User: What surface does this minibinder cover on its target, large ribosomal subunit protein eL8 from Archaeoglobus fulgidus?

Target: MYVRFEVPEDMQNEALSLLEKVRESGKVKKGTNETTKAVERGLAKLVYIAEDVDPPEIVAHLPLLCEEKNVPYIYVKSKNDLGRAVGIEVPCASAAIINEGELRKELGSLVEKIKGLQK

Starting binder: GRYSRSLEDMRKIYRLLKREYGFYVDIYEKQTSEERKRNVAGILAEMLILDKGYDKLSYSELIEFLIEVFKEYAQ

The predicted pose of the binder on its target:
């Protein structure tokens, strides 16, 4: 099971809203291949992982890689919701914020909340 | 109507998938469930659309095409 902690629904919605806004003024990587590369390269500031990915092997490496690279990550219930948030017409199993643009304060606040979930 | 998919097109896509997405191709080839194979094909289709700008087929058409590619080359 690649879901390592629970995320309250309101926090998931906050995170998805942030991702939509960052798309406008910042930079986002979409899809698991580009997300993985961004984490490996030290470019990812927050990683989103859908909870409904089957087979789980598609995304199972991401929590461990993010922890190794000290990259915060959050779960969202649905790859369909994540796809909509990043502005694509297909499901999206994972995504990453690379540059928060004008949303630095909002990203920082969310990352602190996420850290609280793992304590 | 669509004209037939050439074996050259299928070979090109399979080579691309192996080169760029070998990890996910390996996941596909390990599945015994047709449902899970289709799910992995969906992830590969997503990657082709997002990463490579693939626009010759819709998402659902691309999934079916990839399943046929794997039947040709992964068996």

Model: It covers three neighboring patches on the target: K30 to E34, where a helix begins; D54 to I58, where a loop enters another helix; and a nonpolar loop carrying I88, V90 and P91. All structures and changes in binding described here come from computation, not experiment.

User: Binder R36, in helix 2, forms a salt bridge with target D54 and rests against P55. What does R36G do?

Model: The swap is predicted to be tolerated, but it is not kept. Glycine only grazes target P55, while binder N39 trades its hydrogen bond to the D54 backbone for one to the side chain. The salt bridge seems dispensable here.

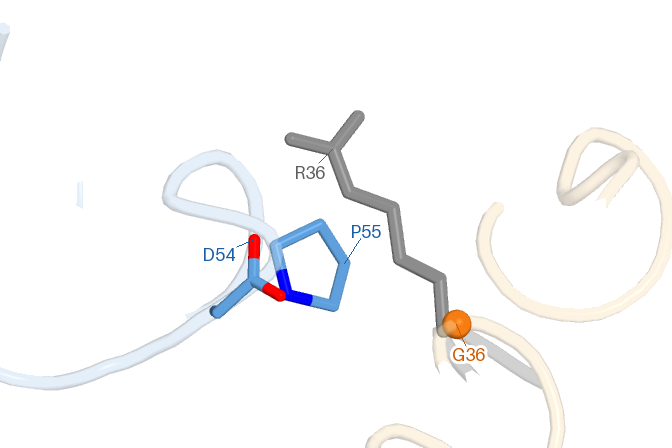
Binder R36G beside target D54 and P55, with the old side chain gray, the new one orange and target residues blue. Dashes in these pictures mark polar contacts in a single prediction; a bond that most other predictions lack is treated as absent in the text.

User: And I27N? That helix 1 isoleucine lies against target E57.

Model: Predicted binding is reduced, and the mutant cannot be placed reliably on the target. Polar asparagine probably makes a poor substitute for a hydrocarbon side chain lying along the glutamate's nonpolar stem.

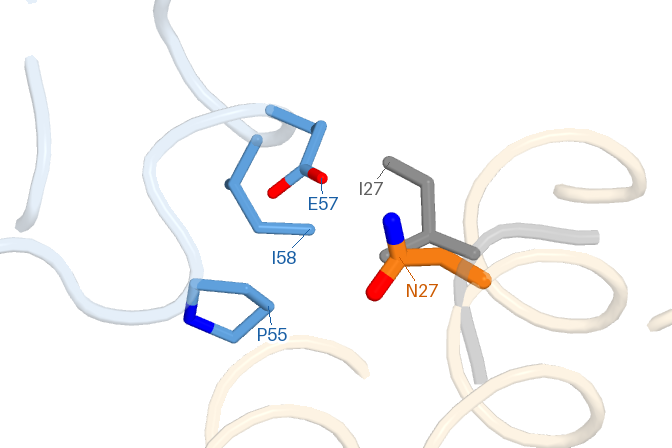
Binder I27N with target P55, E57 and I58.

User: What about R36T with E46V, changing the arginine at target D54 and the glutamate against target V90?

Model: The pair is expected to reduce affinity. No trustworthy bound arrangement emerges. Both new residues branch near the backbone, which could strain helix 2, but neither can be blamed individually.

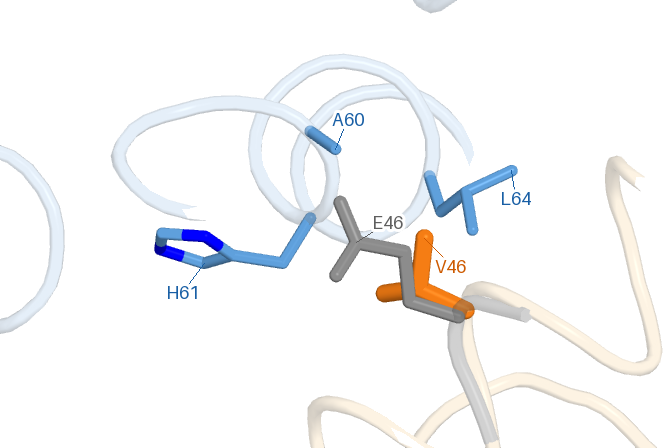
Binder E46V, with the old binder overlaid on the new pose, near target A60, H61 and L64.

User: Binder N39 hydrogen-bonds to the backbone of target D54, and V40 touches target P55. How do N39M and V40I fare together?

Model: This mutant is less likely to bind, by the model, and its placement is uncertain. Methionine cannot reproduce the hydrogen bond, and isoleucine may crowd the proline; either could matter.

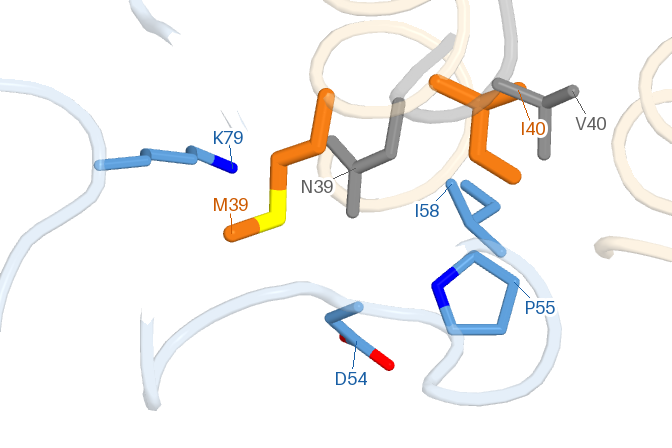
Binder V40I and N39M with target D54, P55, I58 and K79.

User: Binder Y21 meets target N33, and I27 meets target E57. What happens with Y21F plus I27M?

Model: The combination is predicted to be damaging, leaving no dependable contacts to inspect. Losing the tyrosine hydroxyl or introducing a more flexible chain at position 27 might loosen helix 1's fit.

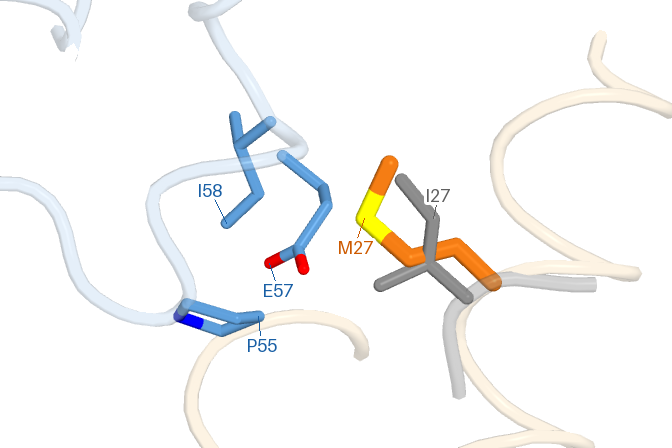
Binder I27M beside target P55, E57 and I58.

User: How about I27A with I43T? These isoleucines contact target E57 and I58, respectively.

Model: Predicted binding is reduced, and the model finds no convincing complex. Both swaps remove nonpolar bulk from the same patch, a plausible cause, though their effects are not separated.

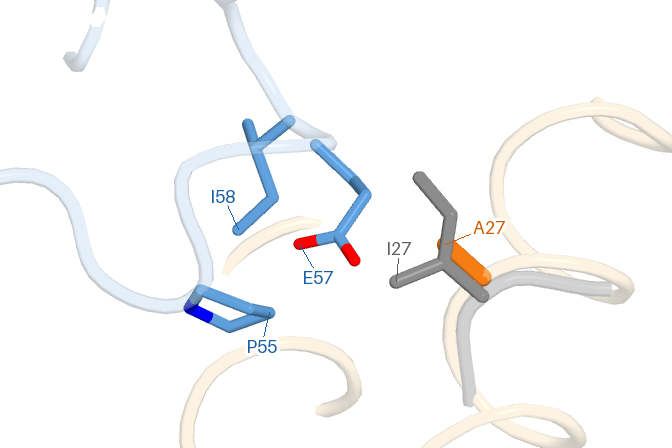
Binder I27A facing target P55, E57 and I58.

User: Binder Y24 leans on target T32. What does Y24T do?

Model: It is expected to reduce affinity, so the starting binder remains the best design so far. The mutant's position on the target is unresolved. Threonine is probably too short to fill the space the ring occupies.

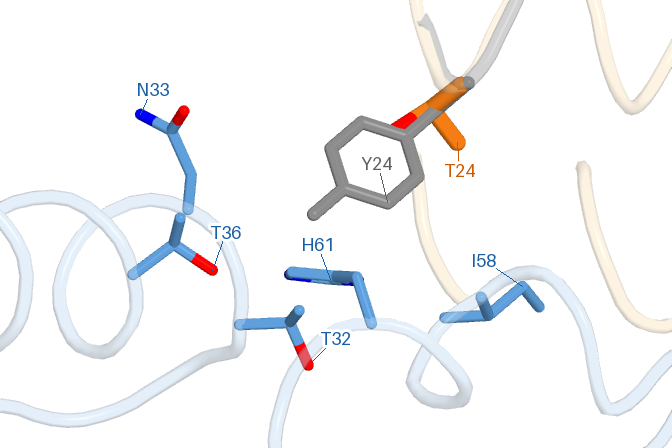
Binder Y24T with target T32, N33, T36, I58 and H61.

User: What about I43F with D51E? Binder I43 touches target I58, while D51 sits against the similarly charged target E34.

Model: Together they are predicted to be advantageous, and this mutant becomes the best design so far. Binder F43 retains target I58 and also reaches T32 and A93. Binder E51 nestles against target N33 and E34 and hydrogen-bonds to their backbone, although the like charge remains close. Elsewhere, binder E46 gains contact with target P91 and binder L50 with V90, while binder R36 leaves P55.

The ring likely fills a hollow more fully, and the longer acid can probably reach the free backbone NH groups at the start of the target helix. Neither swap can be credited alone.

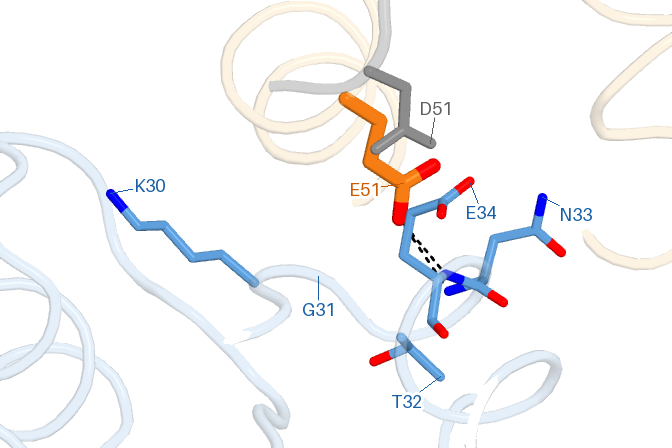
Binder D51E beside target K30, G31, T32, N33 and E34.

User: On that background, what does L57Y do? This binder loop leucine has no stable target contact.

Model: By the model, the mutant is less likely to bind, so leucine stays. Tyrosine makes no lasting contact either. Binder E46 and E51 gain hydrogen bonds while M47 loses touch with target N33, a mixture that does not clearly explain the result.

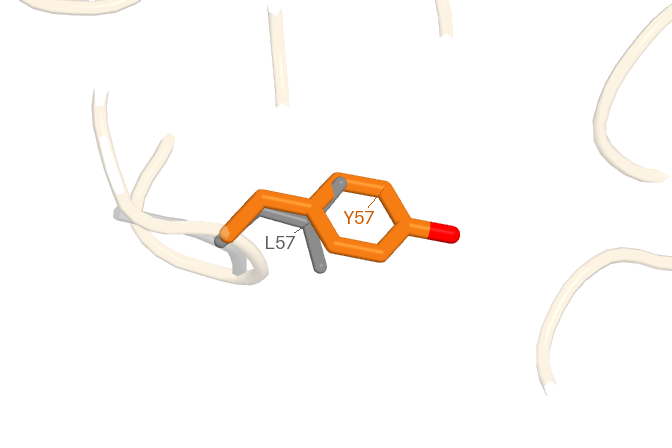
Binder L57Y, with no target residue near enough to draw.

User: Binder Y59, in helix 3, covers target V90 and P91. And Y59F?

Model: Predicted binding is improved, and the swap is carried forward. Phenylalanine covers the same residues, and the backbone of binder E20 gains a hydrogen bond to target N33. The nonpolar loop may prefer a ring without a hydroxyl, which is costly to withdraw from water.

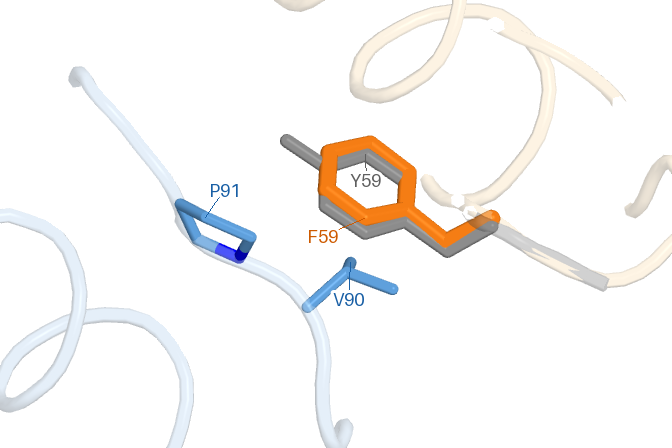
Binder Y59F against target V90 and P91.

User: What if Y28F is combined with F59Y? Binder Y28 has no consistent target partner, and F59 lies on target V90 and P91.

Model: That is predicted to be damaging, and neither swap is kept. Y59 holds the same partners, but binder E46 loses its contact with target C92 and its hydrogen bond to the A93 backbone. This fits a preference for phenylalanine at 59, though Y28F may contribute.

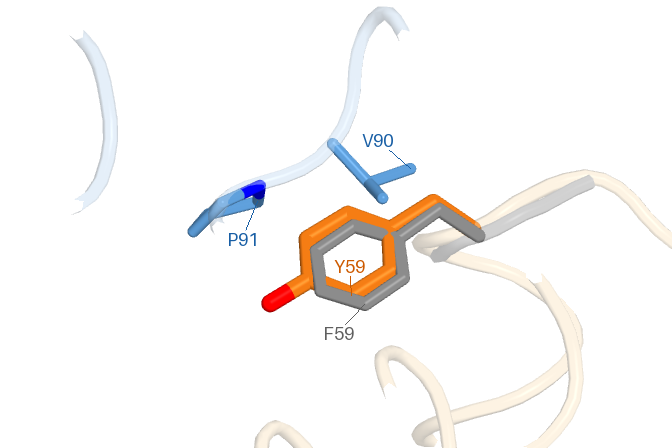
Binder F59Y against target V90 and P91.

User: In the best design so far, I27 touches target E57 and I58. How does I27F fare?

Model: Predicted binding is essentially unchanged, so isoleucine stays. The ring contacts target P55 and E57, while binder Q31 loses P55, suggesting an even trade. Nonpolar bulk seems useful here, although the methionine mutant, which also carries Y21F, leaves open whether that is enough.

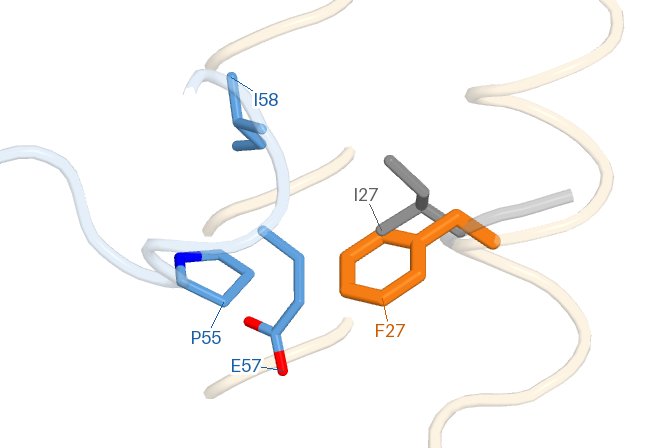
Binder I27F with target P55, E57 and I58.

User: And I63V, at a helix 3 position without a persistent target contact?

Model: It is predicted to be tolerated, with no clear gain, and is not adopted. Valine also stays off the target, and the binder probably accommodates the loss of one carbon.

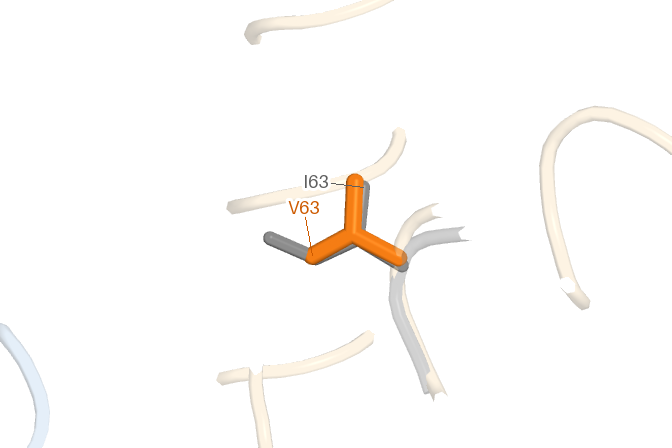
Binder I63V, with no target residue within drawing range.

User: Binder D26, in helix 1, has no regular contact with the target. What does D26R do?

Model: The swap is expected to enhance affinity and is kept. Arginine makes no stable contact either, so contacts do not explain the gain. Reversing the charge might help at a distance, since the target presents acidic D54 and E57.

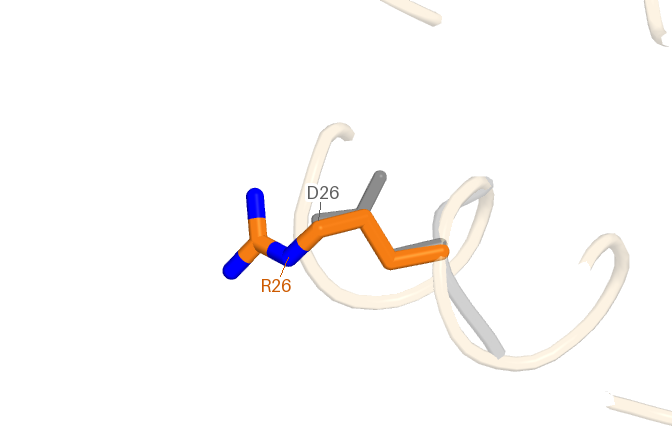
Binder D26R, with no target residue close enough to show.

User: Which design is best overall?

Model: The one carrying D26R, I43F, D51E and Y59F. Its predicted binding is far better than the starting binder's, and its interface is modelled with confidence.

Final binder: GRYSRSLEDMRKIYRLLKREYGFYVRIYEKQTSEERKRNVAGFLAEMLILEKGYDKLSFSELIEFLIEVFKEYAQ

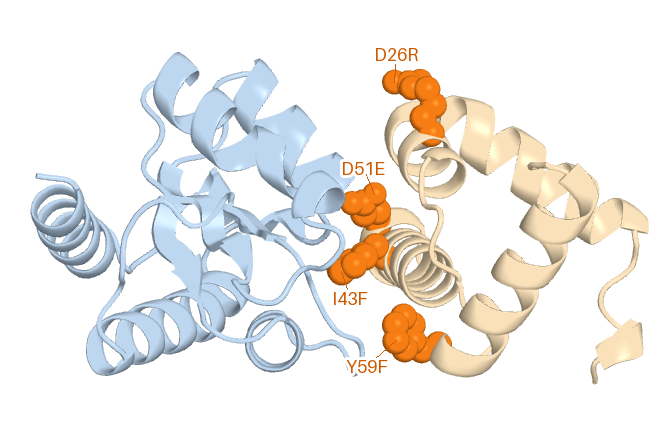
The final complex, with the target pale blue, the binder pale orange and side chains that differ from the start as orange spheres.

User: What does this target want from a binder?

Model: The predictions favor a nonpolar core edged with hydrogen bonds to the target backbone. On the binder, that means aromatic Y24 and F43 around target I58, a sizeable hydrophobic residue at 27, and L50 and hydroxyl-free F59 on the target's V90 loop. Binder N39, E46 and E51 supply the backbone bonds, at target D54, A93 and T32 to E34 respectively, though F43 and E51 are supported only as a pair. Arginine is favored over aspartate at binder position 26, while the R36 salt bridge appears optional.

The predictions disfavor small polar residues at binder positions 24 and 27, and tyrosine at 57. Less certainly, since the evidence comes from paired swaps, they argue against shrinking position 43 or replacing N39 and E46 with nonpolar side chains.